Nanobody design against an EthD domain-containing protein

The target, an EthD domain-containing protein: MAPGCVVIYFNPIQSDGEDVLPSWRKKVQEKIPGFQLRTKMVATDPSDIEANFYRYEDFIEVEDASKVTKDLIKDMCEESPLQHSDWHVYERISKDKRDDLVGDERPAGSQIVQVGSAPIDSPEHMEEYHTWYRTEHRPRLSKVQGWCIGTRWQFLFEHGDGKAPRRRILAQQQYEKENGLGGTQWKSSMQSEWSKRVISNVEMPSHRRTWEIVQ

The starting nanobody, numbered sequentially rather than by an antibody scheme: QVQLVESGGGLVQAGGSLRLSCAASGRTDDILTTGWFRQAPGKERDIVAAINLIVDVTYYADSVKGRFTISRDNAKNTVYLQMNSLKPEDTAVYYCNAEGSNGYSPGSYNSWGQGTQVTVSS

Here is the predicted structure of the unmutated complex.
């Protein structure tokens, strides 16, 4: 049994005066087995029809990824009132939290960075990627001002319109509203000969999204 | 803001070569990745090549590996695409793209140039 997530990328329905999101979200919570936590997010990166099409995301953590089936996700996606959506299901690889945090709080205004990575799919390259991430990259990221929680996820399956780029590994980092992203410490997380080798051994470029947590 | 201007497109015979340039201006110190994409009529934009400007790592689509080379000149804030052994299938509008390294804050961006036409005749 491994924790998982259901990531729902979507654009909302037209405004005819009724907001259907609360009722839809309630149905999703009732139907997803082992539902633990929903984090609602709005994109902060620029819109792009191919790379950054979706402006909203619900990130749903679940107790056991194996209980979330392809048929369940297909049915929920096709029954949803959303104009466009893509549903991705992952299994958790790791979770790290800043030592001085009391809980896993997700305050509104917090910032989320999601990076999809596609290491070459071989035992050697995957092992090096995970070792590098665990022992060098994440420790350096965790020193960036405002870093809170980092999680990594293994892709299982997807259903939807096919408008959300997807990679085999998803890394998600939560930061405080004021943070050191883009600064010297953040850049240093990628500046080593080991990082250069790992980042070059990919099947396709990483895909980066940024979001703000909302209530 | 980053402004991108592509140049170097044109008409060339199959087997020929072209070099595309993507000149960046504005807030260029925030660029994480610069890439080349192409779009043939009636098709979606496809990635051709990319370079991560922090670690100097390159990527190539399988259809262009061995024929195309992406490179940069930091002093000129310019990224190049050297295209050799061109095929009629390479005919497309080529777009330069830059993705910001500070993708969370209001300075985050994903900027596109206006495109440059490449036509390869058989």
């Amino acid at each position: 049994m491994a924790p998982g997530c259901v990531v729902i990328y979507f654009n909302p329905i037209q405004s005819d005066g009724e907001d259907v999101l609360p009722s839809w979200r309630k149905k999703v919570q009732e139907k997803i087995p082992g539902f633990q936590l929903r984090t609602k997010m709005v994109a902060t990166d620029p819109s792009d029809i191919e790379a950054n099409f979706y402006r909203y995301e619900d990130f749903i953590e679940v107790e056991d990824a194996s209980k979330v089936t392809k048929d369940l996700i297909k049915d929920m996606c096709e029954e949803s009132p959303l104009q466009h959506s893509d549903w991705h299901v992952y299994e958790r690889i790791s979770k790290d939290k800043r030592d001085d945090l009391v809980g896993d709080e997700r305050p509104a205004g917090s910032q989320i960075v999601q990076v999809g990575s596609a290491p070459i799919d071989s035992p050697e390259h995957m092992e090096e990627y995970h070792t590098w991430y665990r022992t060098e990259h994440r420790p350096r990221l965790s020193k960036v001002q405002g870093w809170c929680i980092g999680t990594r996820w293994q892709f299982l399956f997807e259903h939807g319109d096919g408008k959300a780029p997807r990679r085999r590994i998803l890394a998600q980092q939560q930061y405080e509203k004021e943070n050191g992203l883009g600064g010297t410490q953040w850049k240093s997380s990628m500046q080593s000969e080991w990082s250069k080798r790992v980042i070059s051994n990919v099947e396709m470029p990483s895909h980066r999204r940024t979001w703000e947590i909302v209530q | 803001q980053v402004q991108l201007v592509e140049s170097g497109g044109g008409l060339v015979q199959a087997g020929g070569s072209l070099r595309l340039s993507c000149a960046a201006s504005g807030r260029t110190d925030d660029i994480l990745t610069t890439g080349w994409f192409r779009q043939a009529p009636g098709k979606e934009r496809d990635i051709v090549a990319a370079i991560n400007l922090i670690v100097d790592v390159t990527y190539y689509a399988d259809s262009v590996k061995g024929r195309f080379t992406i490179s940069r000149d930091n002093a000129k804030n310019t990224v190049y695409l050297q295209m050799n052994s061109l095929k009629p299938e390479d005919t497309a509008v080529y777009y330069c793209n830059a993705e910001g390294s500070n993708g969370y804050s209001p300075g985050s961006y994903n900027s596109w140039g206006q495109g440059t036409q490449v036509t390869v005749s058989s």

All structures and outcomes below are a model's predictions, and none has been checked by experiment.

1. Tyr59Leu, in CDR2, made the nanobody less likely to bind, by the model. Tyr59 had rested against the target's Glu203, Met204 and Pro205, and with leucine the binder could not be placed reliably. This target loop probably suits a broad aromatic ring better than a shorter, branched side chain. The starting design was kept.

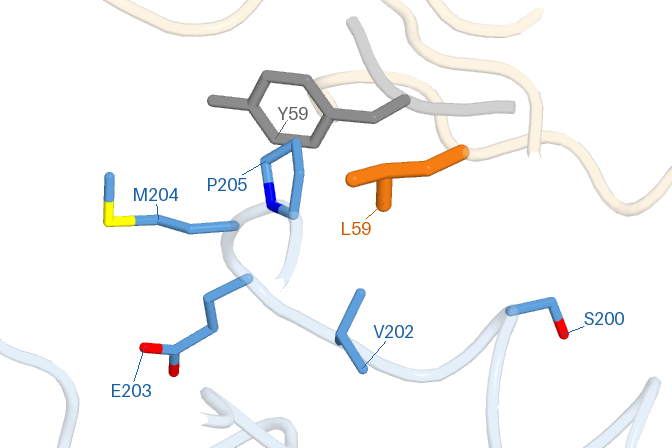
Tyr59Leu, with the old side chain in gray, the new one in orange and target residues, including Glu203, Met204 and Pro205, in blue. Each close-up shows one of several predicted models, with close polar atoms joined by dashes; the text follows the consensus of the predictions, so the two can differ.

2. Asn110Tyr, in CDR3, raised the predicted likelihood of binding. Asparagine had only grazed the target's Pro46, Ala51 and Asn52, whereas tyrosine lay against Pro46, Asp48 and Ala51. The larger ring apparently filled space along this loop that the small amide had left open. The mutation was carried forward.

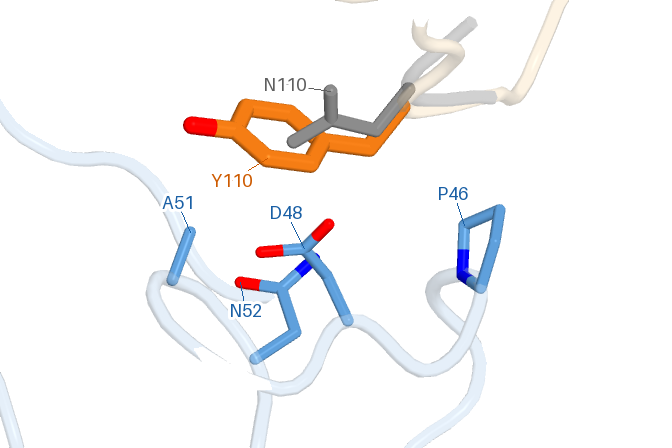
Asn110Tyr beside the target's Pro46, Asp48, Ala51 and Asn52.

3. With Ser101Met, also in CDR3, the model judged binding more likely. Serine had sat against the target's Trp186, while methionine reached its Leu181, plausibly a good partner for a long, flexible, nonpolar side chain. Although the binder's Trp112 stopped packing against target Asp48, this became the best design so far.

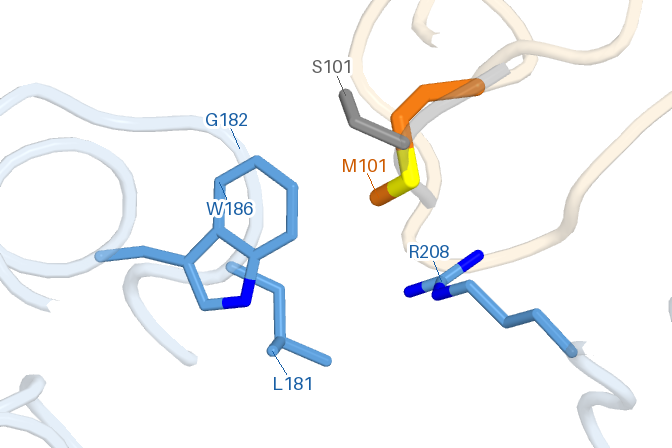
Ser101Met with the target's Leu181, Gly182, Trp186 and Arg208.

4. This round paired Ile54Thr with Val57Met in CDR2, and the variant was far less likely to bind, by the model. Ile54 had contacted the target's Lys187, Met190 and Gln191, and Val57 its helical Lys196, Ile199 and Ser200. No dependable complex emerged afterwards. Threonine may have offered too little nonpolar surface, or methionine may have fitted poorly, but the effects could not be separated. Both were dropped.

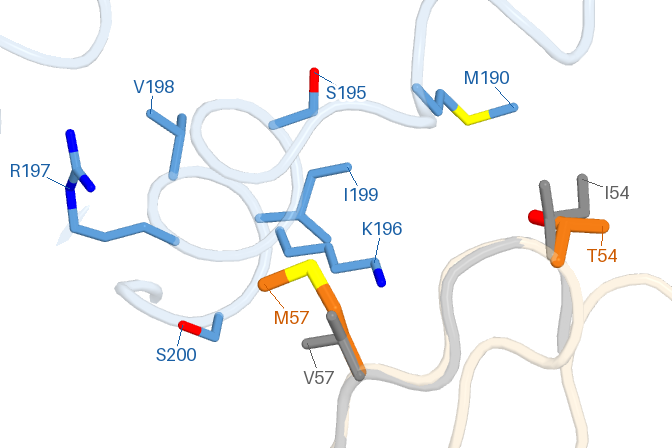
Ile54Thr and Val57Met, laid onto the earlier design's pose, near target residues including Met190, Lys196, Ile199 and Ser200.

5. Ser108Thr, in CDR3, left the modelled likelihood of binding about the same. A backbone hydrogen bond between serine and the target's Thr210 gave way to packing against that residue. Threonine adds only a methyl group and retains the hydroxyl, which may explain the even trade. Serine stayed.

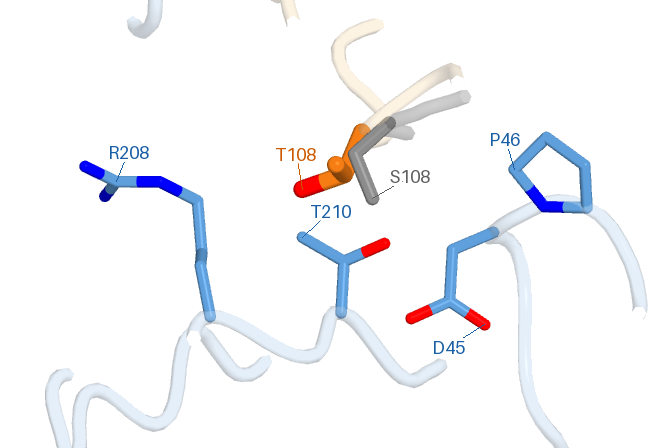
Ser108Thr among the target's Asp45, Pro46, Arg208 and Thr210.

6. Tyr59Lys, in CDR2, made predicted binding far less likely and was discarded. Tyrosine had covered the target's Met204 and Pro205, and the lysine variant had no trustworthy placement. Taken with the leucine result, this suggested that losing the ring was costly, and putting a charge against these nonpolar residues costlier still.

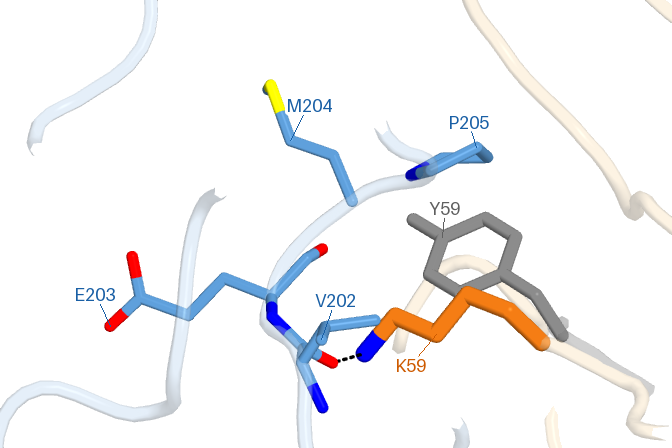
Tyr59Lys facing the target's Val202, Glu203, Met204 and Pro205.

7. After Thr33Glu, in CDR1, the nanobody was more likely to bind, by the model. Threonine had made no consistent contact, and glutamate merely brushed the target's Pro205. Elsewhere, the binder's Met101 gained packing against target Gly182. These small changes did not clearly explain the gain, but Glu33 joined the best design so far.

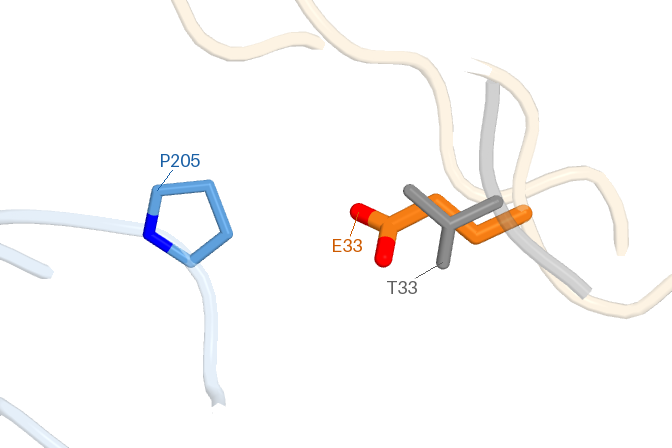
Thr33Glu near the target's Pro205.

8. Ser108Asn, in CDR3, lowered the computed likelihood of binding. The backbone hydrogen bond to the target's Thr210 disappeared, and asparagine only skimmed its Pro46. The binder's Tyr59 gained packing and a hydrogen bond with target Glu203, but binder Arg45 lost its bond to target Glu50, and binder Tyr110 left target Ala51. Since threonine had been tolerated without the Thr210 bond, the amide's size or shape was the likelier problem. Serine was retained.

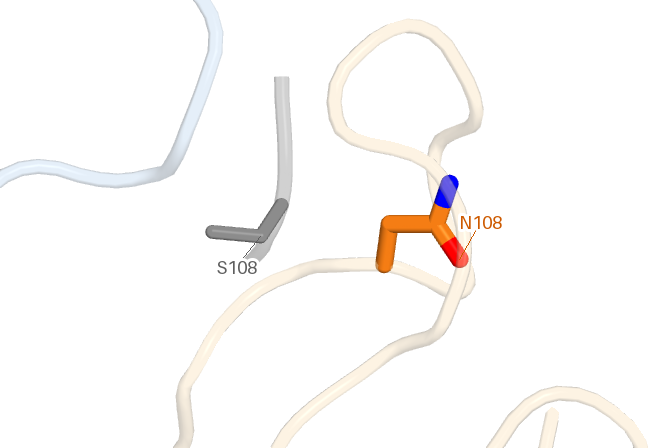
Ser108Asn, with the old binder laid onto the new pose and no target residue near enough to draw.

9. The model found Tyr109Lys, in CDR3, less likely to bind than the best design so far. Both side chains made only glancing contact with the target's Pro46, yet the binder shifted. Its Glu99 exchanged a salt bridge with target Arg208 for packing and a hydrogen bond to that residue's backbone. Its Asp29 and Ser108 lost backbone hydrogen bonds to target Lys187 and Thr210, respectively. The added positive charge may have acted indirectly, by unsettling the pose. Tyrosine stayed.

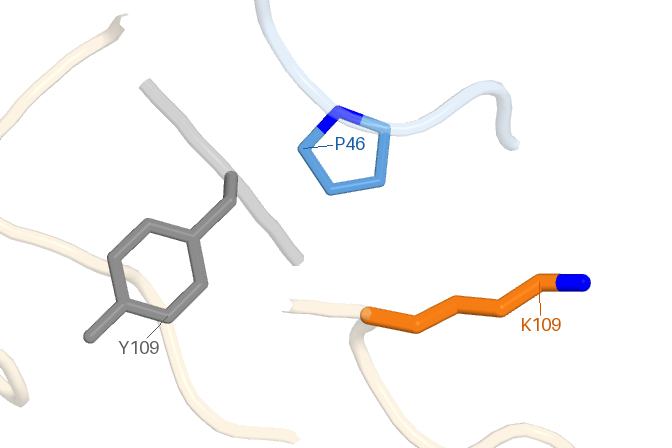
Tyr109Lys near the target's Pro46, with the old binder laid onto the new pose.

10. Met101Val, in CDR3, left the design less likely to bind, by the model. Methionine had spanned the target's Leu181, Gly182 and Trp186. Valine kept only Trp186 of these and added a backbone hydrogen bond to target Arg208. The binder moved, losing its Glu99 salt bridge and the backbone hydrogen bonds of its Asp29 and Arg45. Like serine, valine was probably too short for this site, and methionine was kept.

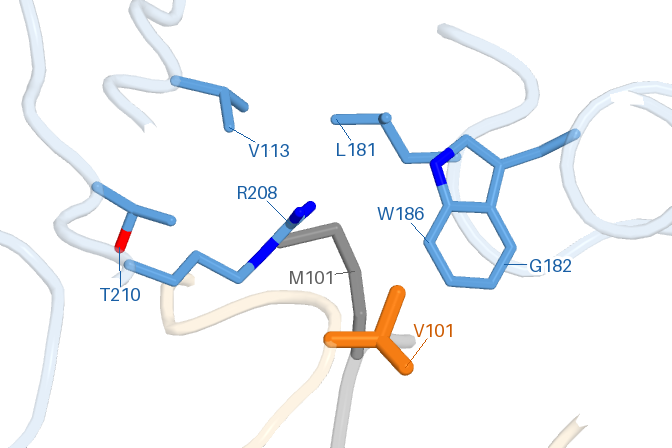
Met101Val with target residues including Leu181, Gly182, Trp186 and Arg208.

11. This round combined Leu32Ile in CDR1 with Gly107Arg in CDR3, and predicted binding became far more likely. Isoleucine lay against the target's Trp186, as leucine had. Glycine had hardly reached the target's Thr44, Gln111 and Thr210, whereas arginine settled against Thr44. Nearby, the binder's Pro106 gained a backbone hydrogen bond to target Gln111 and packing with Leu181, and binder Ser108 gained a hydrogen bond to target Asp45. A better-seated CDR3 may have outweighed the loss of Met101's contact with target Leu181 and Arg45's bond to target Glu50. Neither mutation was tried alone, so the credit belonged to the pair, and both were carried forward.

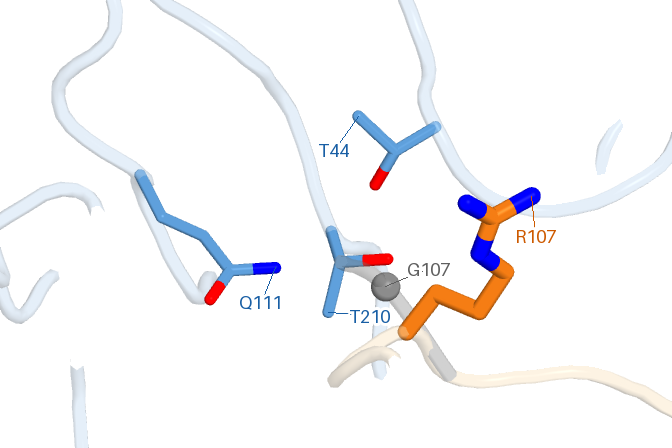
Gly107Arg beside the target's Thr44, Gln111 and Thr210.

12. Ser108Tyr, in CDR3, sharply reduced the modelled likelihood of binding. Serine had hydrogen-bonded to the target's Asp45 and, through backbone, to Thr210, while resting against Arg208. Tyrosine pressed against these and target Pro46 but made neither bond. The binder's Pro106 lost its bond to target Gln111, and binder Arg107 and Tyr109 lost their packing. The bulky ring seemed to pry its neighbours away, consistent with only small residues fitting here. It was rejected.

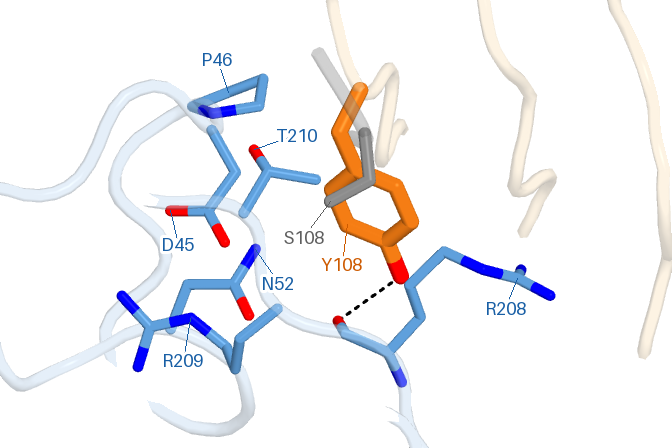
Ser108Tyr among target residues including Asp45, Pro46, Arg208 and Thr210.

13. Together, Glu99Lys and Tyr109Glu in CDR3 made the nanobody far less likely to bind, by the model. Glu99 had formed a salt bridge with the target's Arg208, whereas lysine only grazed its Ser206. At position 109, packing against target Pro46 faded to a light touch, and the binder's Pro106 also lost its hold on target Gln111 and Leu181. Charge reversal near an arginine was a plausible cause, though this round could not apportion the loss. Neither mutation was kept.

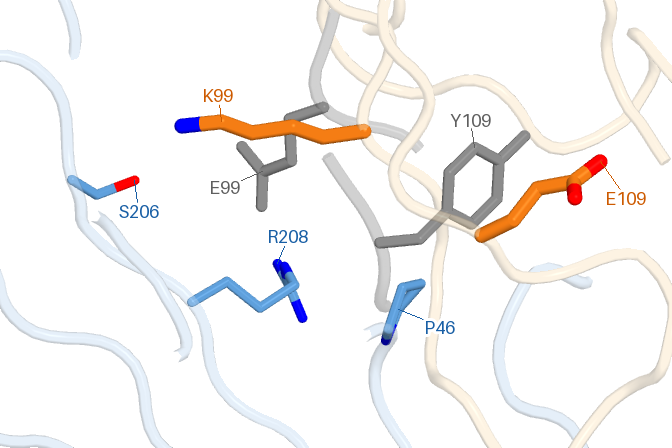
Glu99Lys and Tyr109Glu with the target's Pro46, Ser206 and Arg208.

14. With Pro106Tyr, in CDR3, binding was predicted to be less likely. Tyrosine preserved the contact with the target's Leu181 and reached Asn179, but the backbone hydrogen bond to target Gln111 was gone. Proline restricts the backbone and may have held the loop in a shape suited to that bond. It remained in the design.

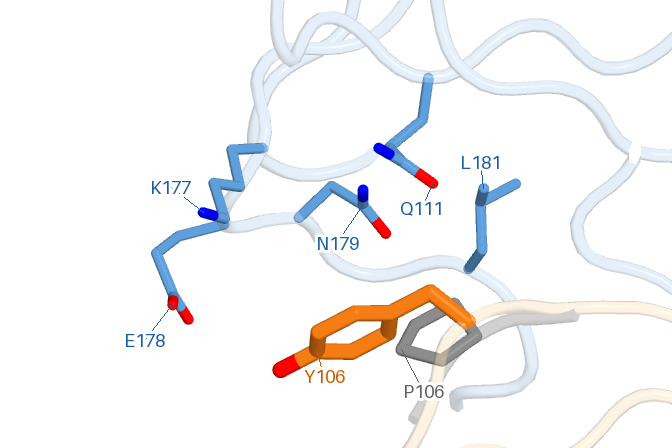
Pro106Tyr near target residues including Gln111, Asn179 and Leu181.

15. Val55Ala, in CDR2, was about as likely to bind as the best design so far, by the model. Valine had nestled against the target's Met190 and Ile199, while alanine only skimmed these and Lys196. That packing apparently contributed little, although valine was retained.

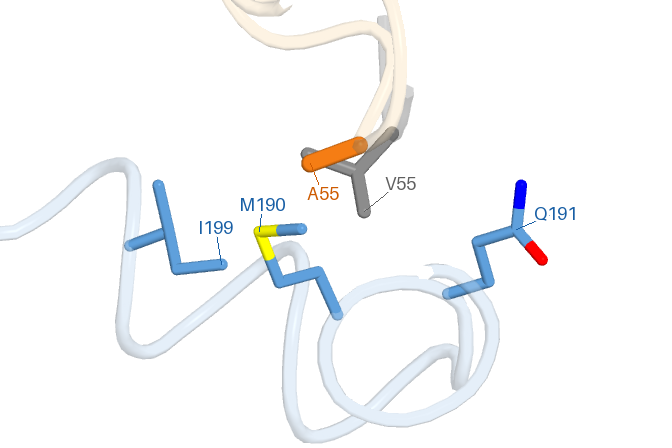
Val55Ala beside the target's Met190, Gln191 and Ile199.

16. Tyr109Thr, in CDR3, left the predicted likelihood of binding essentially unchanged. Packing against the target's Pro46 dwindled, and binder Ser108 lost its hydrogen bond to target Asp45. In possible compensation, the binder's Met101, Pro106 and Ser108 gained packing with target Leu181, Asn179 and Thr210, respectively. The ring thus seemed dispensable when replaced by this neutral residue, but the mutation was not adopted.

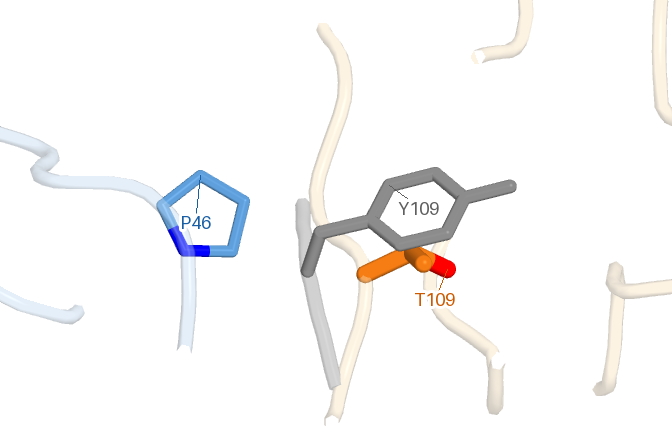
Tyr109Thr near the target's Pro46.

The best design overall came from round 11 and carried Leu32Ile, Thr33Glu, Ser101Met, Gly107Arg and Asn110Tyr. By the model, it was far more likely to bind than the starting nanobody, and its interface was predicted with confidence.

Its sequence: QVQLVESGGGLVQAGGSLRLSCAASGRTDDIIETGWFRQAPGKERDIVAAINLIVDVTYYADSVKGRFTISRDNAKNTVYLQMNSLKPEDTAVYYCNAEGMNGYSPRSYYSWGQGTQVTVSS

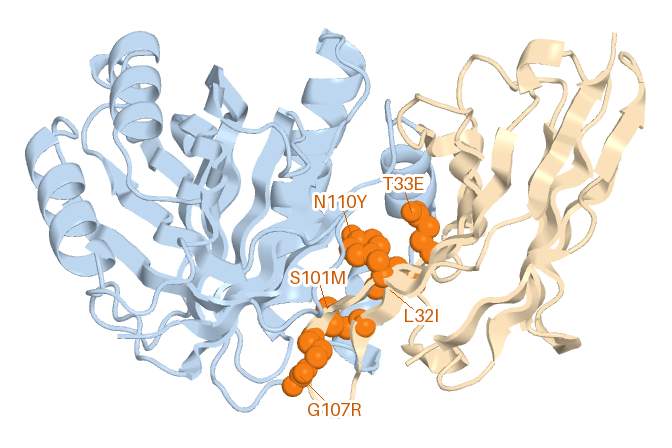
The final complex, with the target in pale blue, the binder in pale orange and side chains that differ from the start as orange spheres.

For this target, the predictions favor a closely fitted CDR3: a long nonpolar Met101 by target Trp186, a rigid Pro106 by target Gln111 and Leu181, a small hydroxyl-bearing residue at 108 by target Asp45 and Thr210, and an aromatic Tyr110 against target Ala51, Asn52 and His207. They also favor Ile32 and Arg107 as a pair, and Glu33 for unclear reasons. An acidic Glu99 opposite target Arg208 looks worth keeping, though it was never changed alone. In CDR2, they favor an aromatic Tyr59 over target Met204 and Pro205, and keeping the branched, nonpolar pair Ile54 and Val57 against target Met190 and Ile199.

Binder positions 55 and 109 appear more forgiving, having accepted alanine and threonine, respectively. The predictions argue against removing the ring at 59, shortening 101, replacing Pro106 with tyrosine, going larger than threonine at 108 and, more tentatively, placing a positive charge at 99 or either charge at 109.